Target, a Complex 1 LYR protein domain-containing protein from Chloropicon: MASSTQVGHLFRQYMRAAQKFPDVNVREFLKRRGREEFRKHANETDGTKLKKIITEGEKSIAMIERTSLVYGIYAPKHPSVLMK

Starting nanobody (VHH): EVQLVESGGGLVQAGDSLRLSCTASGRFLIIWAMAWFRQAPGKEREFVSVIKMVNDRTDYADSVRGRFSISADSAKNTVYLQMNSLKPEDTAVYYCAVLRFPLPGPLRRESDYDHWGQGTQVTVSS

Here is the predicted structure of the unmutated complex.
Amino acid sequence: MASSTQVGHLFRQYMRAAQKFPDVNVREFLKRRGREEFRKHANETDGTKLKKIITEGEKSIAMIERTSLVYGIYAPKHPSVLMK
Amino acid sequence: EVQLVESGGGLVQAGDSLRLSCTASGRFLIIWAMAWFRQAPGKEREFVSVIKMVNDRTDYADSVRGRFSISADSAKNTVYLQMNSLKPEDTAVYYCAVLRFPLPGPLRRESDYDHWGQGTQVTVSS
Repeated sequence: MASSTQVGHLFRQYMRAAQKFPDVNVREFLKRRGREEFRKHANETDGTKLKKIITEGEKSIAMIERTSLVYGIYAPKHPSVLMK
Repeated sequence: EVQLVESGGGLVQAGDSLRLSCTASGRFLIIWAMAWFRQAPGKEREFVSVIKMVNDRTDYADSVRGRFSISADSAKNTVYLQMNSLKPEDTAVYYCAVLRFPLPGPLRRESDYDHWGQGTQVTVSS
């Protein structure tokens, strides 16, 4: 069953994933948007809605981790290609 | 699940303007870029315009540059396309698309986007 504790754990996972980006602008954008999205659901108590929030958040984390790993291996010191 | 709702299409005369909007909604939604594509009868869907939410950088297909303007309200997950000086050649179904993760490149390909709207018809009569 989805719970507020699970959402808090998901938030930490998301922020860790966002932190991996070397470009400060991408990193700070993802962190800001993450805080905004998790805050929207801070008072959510409906288990069905919480389950969907967790599922979609996990998908977002997975995509961010895959992207940051790819760029960690091949990205130049100036990852401007993401900002262009 | 992400849902995209386009609006603003219609029938207008050459030289007129239209403004399209598209709102993305979902339980957990962080958007990297939003774009417009269009498909005229008998043609492949083609890129129109894109805006990146991280820095508001925009790009346009050459055929619309100078006439169309893309903008966004990131707080509302909404993108707009202001279409001025419309021509019959602009007649098409206009599709909104979103990309929910960082991706390099100009973001002009259909394959760059992970969710699509159902489209809104724009018809420009001569």

The site is largely helical. Nanobody CDR1 lies against target Y14, R33, E37 and E56, CDR2 meets target F29 and the C-terminal tail, and CDR3 reaches target F21, L30 and M63. Numbering is sequential along each chain. All structures and effects are computed, and none is measured by experiment. Each step swaps nanobody residues in the parent, the best design so far, and swaps are kept only where stated.

Step 1 combines F28L in CDR1 with L103W in CDR3 and scores far below the parent. F28 lies among target Y14, E37, F38 and E56, whereas L103 only grazes target L82. The variant has no reliable pose, and neither swap can be singled out.

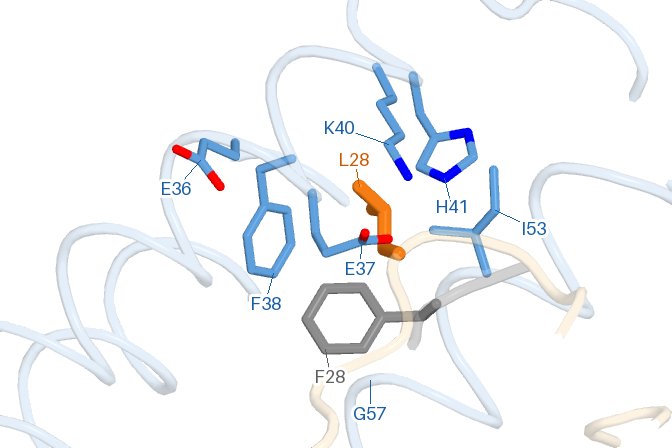
F28L, with the variant overlaid on the parent's pose, shows the old side chain in gray, the new in orange, and target E37, F38 and H41 in blue. Dashes in these pictures mark polar contacts in a single prediction; the description keeps to bonds found in a majority of the models.

Step 2, R27I in CDR1, leaves predicted binding about the same. Isoleucine keeps contact with target K52 and I53 and adds E56, but a backbone hydrogen bond to target H41 disappears. Removing a positive charge near target K49 may offset that loss.

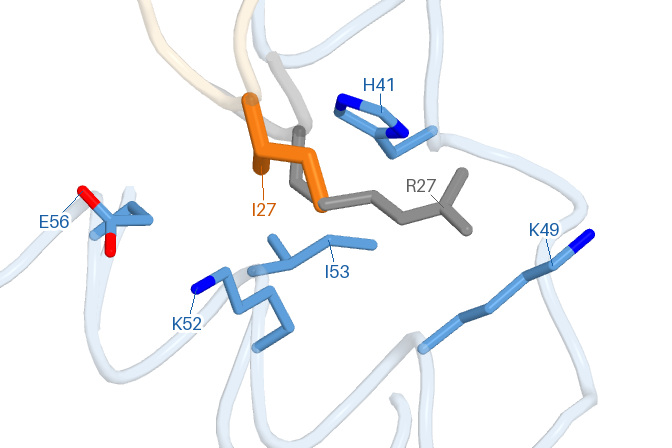
R27I beside target H41, K49, K52, I53 and E56.

In step 3, V54F in CDR2 and F101M in CDR3 make predicted binding weaker. Position 54 trades target M83 for N25, and methionine still touches target M63. Nanobody K52 loses its hydrogen bonds to the target's tail, which may account for the decline.

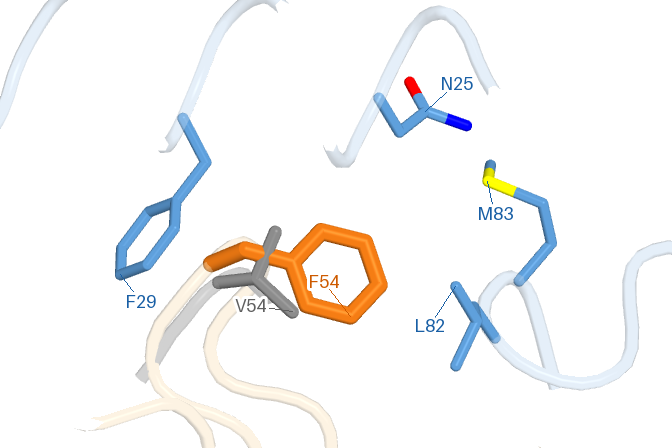
V54F with target N25, F29, L82 and M83.

Step 4 joins F28L and L103W with P104R in CDR3, and computed binding goes down sharply. The added swap replaces a rigid proline resting on target V81 and L82 with a flexible, charged residue. The pose is too uncertain to show new contacts.

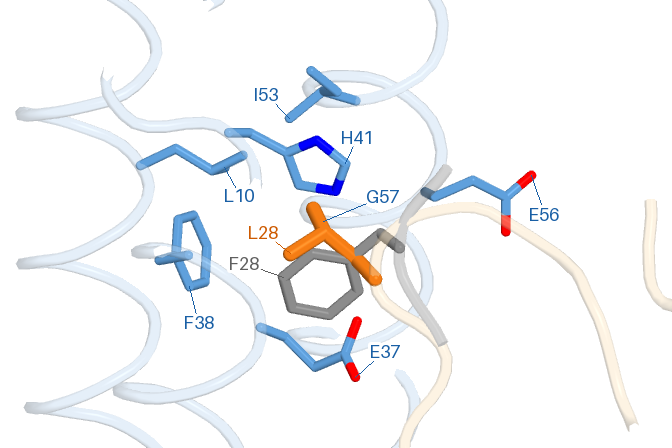
F28L among target E37, F38, H41, I53 and E56.

Step 5, L29P in CDR1 with V54A, is predicted to bind much worse. The L29 backbone hydrogen-bonds to target R33 and E37, and V54 touches target F29 and M83. Proline lacks an amide hydrogen and alanine offers less surface, so either could hurt, but no dependable pose confirms this.

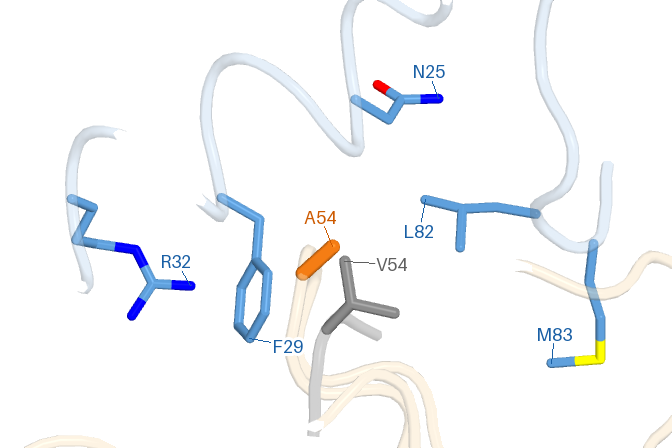
V54A near target N25, F29 and M83.

With L29F, M53R and G105E, step 6 scores far below the parent. M53 in CDR2 rests on target F29, and G105 in CDR3 brushes target V81. Charges may suit these nonpolar neighbours poorly, although the variant cannot be placed reliably.

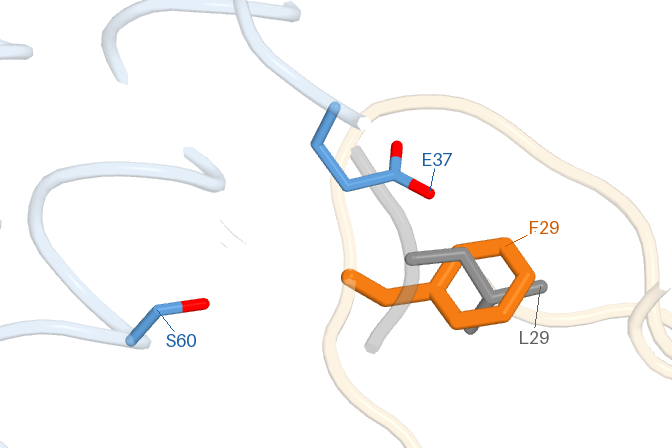
L29F with target E37 and S60.

Step 7 makes I31R in CDR1, M53R and F101L, and predicted binding is far weaker. Both arginines replace hydrophobic residues near target F29, and F101L removes a ring from target M63. Without a trustworthy pose, the cause remains open.

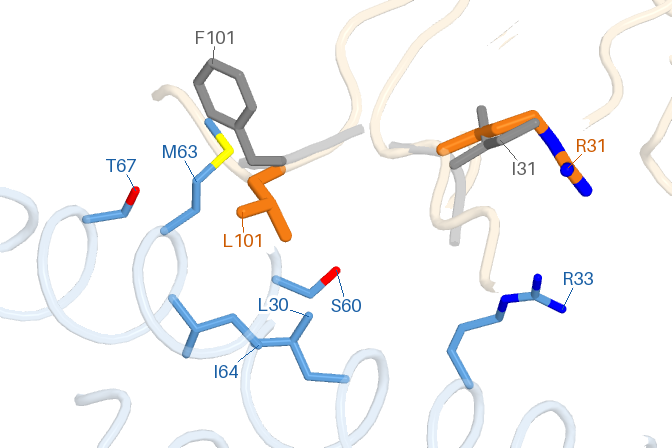
F101L and I31R near target L30, R33, M63 and T67.

In step 8, I30L alone sends computed binding far down. In CDR1, I30 fits against target Y14, R33 and E37, while the leucine variant has no convincing pose. The two residues are equal in size, so the branching of isoleucine probably matters.

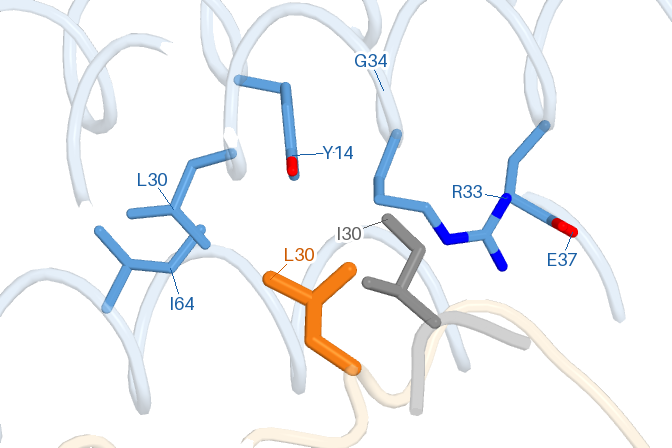
I30L among target Y14, R33, G34 and E37.

Step 9 brings W32F in CDR1, K52R in CDR2 and P104R, and scores above the parent. The pose shifts, and position 32 keeps target F29 while exchanging V26 and L82 for L30 and M63. Position 52 gives up its hydrogen bonds to the target's tail, and position 104 moves from target V81 and L82 to Y71. A better fit against the helices may outweigh the lost tail contacts, though no single swap can be credited. All three are kept.

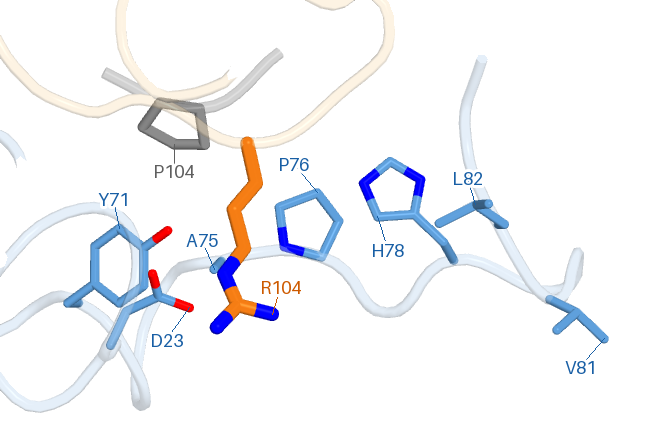
P104R with target Y71, V81 and L82.

Step 10, R27K with L29R, is predicted to bind worse. R29 forms a salt bridge with target E56 but loses its backbone hydrogen bond to target E37, which nanobody F28 now bonds instead. Position 27 loses its hydrogen bond to target H41, and nanobody I30 leaves target Y14. The new charge pair apparently fails to compensate.

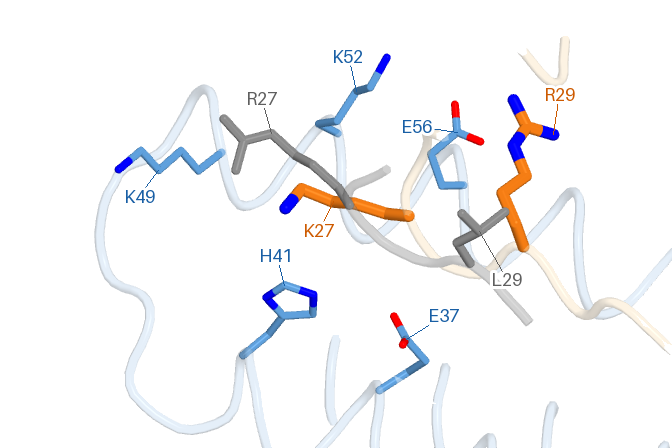
R27K and L29R near target E37, H41, K52 and E56.

Step 11 pairs R27I with L103W, and computed binding goes up. In a shifted pose, I27 lies along target K52, I53 and E56. Tryptophan reaches target A75, P76 and P79, where leucine had no lasting contact. Aromatic rings stack well on prolines, and R27I was neutral earlier, which suggests a role for W103, although that test used another parent. Both swaps are kept.

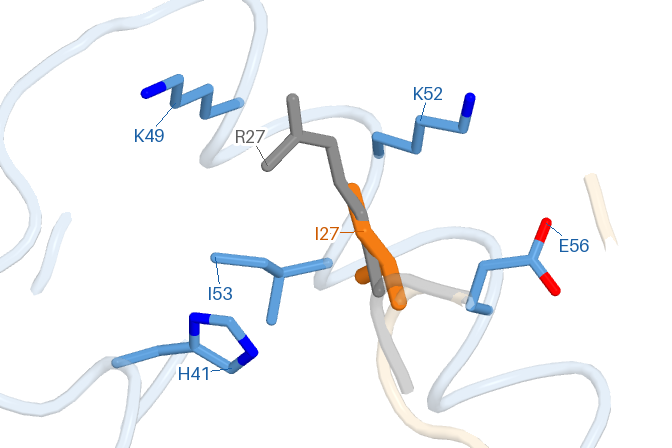
R27I alongside target K52, I53 and E56.

Step 12, S111G in CDR3, scores level with the parent. Serine touches target H78 and makes a backbone hydrogen bond with it, while glycine holds no stable contact. This interaction appears dispensable.

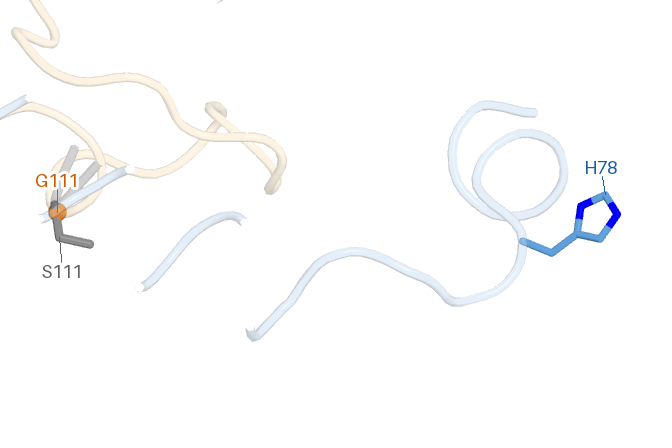
S111G beside target H78.

In step 13, R109Y and D112N in CDR3 weaken predicted binding. The R109 hydrogen bond to the backbone of target K77 is lost, as is the faint contact of D112 with target P79. The pose moves and nanobody P102 leaves target F21, so part of the cost may be indirect.

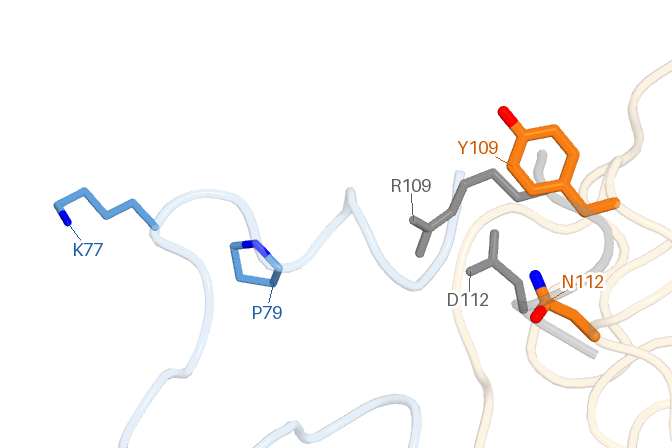
D112N and R109Y with target K77 and P79.

Step 14, P102V in CDR3, scores below the parent. Proline nestles among target F21, V26, M63, T67 and Y71, whereas valine only skims target T67 and L82 in an altered pose. The ring probably both fills this hydrophobic patch and shapes the loop.

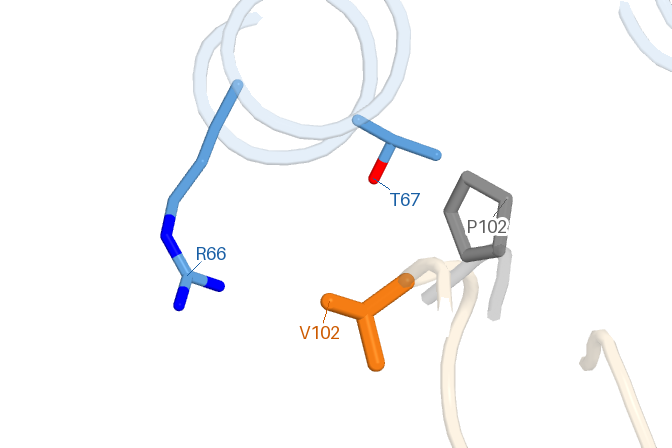
P102V near target R66 and T67, with the parent overlaid on the variant's pose.

Step 15 makes F28L alone, and predicted binding is stronger. Leucine keeps target E37, F38 and E56 and trades Y14, G57 and S60 for H41 and I53. The smaller side chain may fit better between the helices in the current pose. Its presence in the much weaker variants of steps 1 and 4 suggests that the benefit depends on the surrounding sequence. The swap is kept.

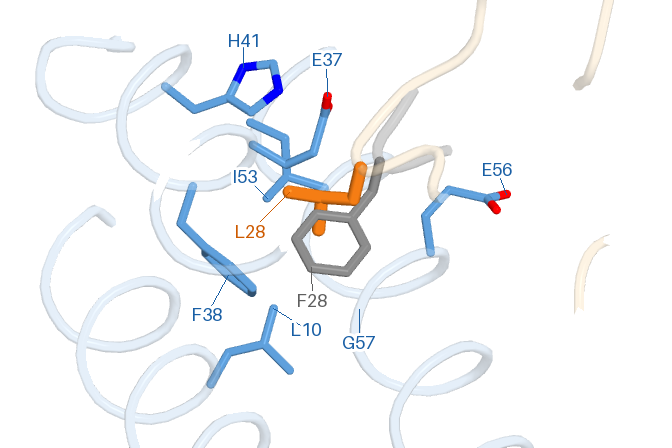
F28L surrounded by target E37, F38, H41, I53 and E56.

Step 16, R100Y in CDR3, is predicted to bind far worse. Arginine only grazes target M63, and tyrosine adds just a light touch on target T67, so direct contacts explain little. The cost may come from a pose shift that takes nanobody L28 off target H41 and I53, and nanobody I30 off target Y14.

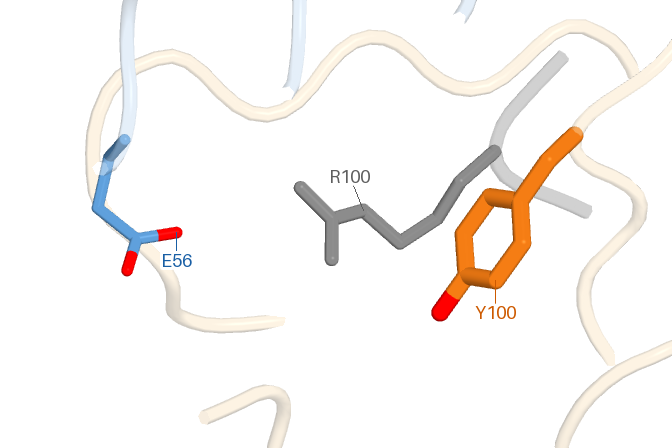
R100Y with target E56.

The best design, from step 15, carries R27I, F28L, W32F, K52R, L103W and P104R. It scores far above the start, and its interface is predicted with confidence.

Final nanobody: EVQLVESGGGLVQAGDSLRLSCTASGILLIIFAMAWFRQAPGKEREFVSVIRMVNDRTDYADSVRGRFSISADSAKNTVYLQMNSLKPEDTAVYYCAVLRFPWRGPLRRESDYDHWGQGTQVTVSS

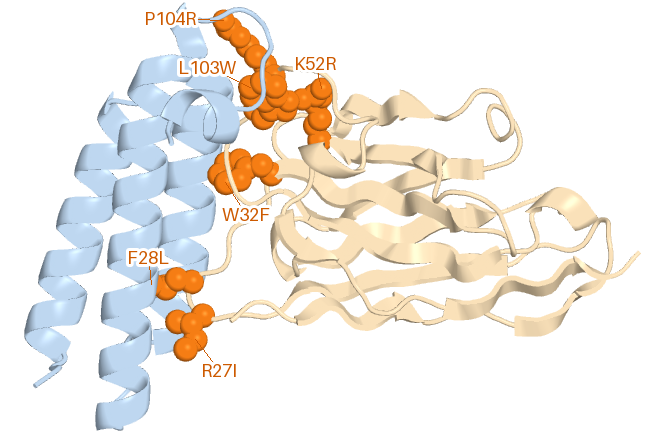
The final complex, with the target in pale blue, the nanobody in pale orange and side chains that differ from the start as orange spheres.

The predictions favor a largely hydrophobic surface fitted to the target's helices. In CDR1, this means leucine at 28 against target F38 and I53, isoleucine at 30 against target Y14, and a backbone at 29 that can hydrogen-bond to target R33. Nanobody F32, M53 and V54 gather around target F29, while framework S74 and N77 hydrogen-bond to target R32 and R33. In CDR3, the favored design has proline at 102 near target F21 and M63, aromatic rings at 101 and 103 toward the target's proline-containing loop, and arginine at 104 on target Y71. Support for F32, W103 and R104 comes only from combined swaps.

The predictions disfavor I30L, P102V and R100Y individually, as well as the combinations that put proline at 29, put arginine at 53, or replace R109 and D112. Hydrogen bonds to the target's tail appear expendable. These preferences depend on context: all three swaps of step 4 belong to the best design, yet they score far below the start when R27I, W32F and K52R are absent.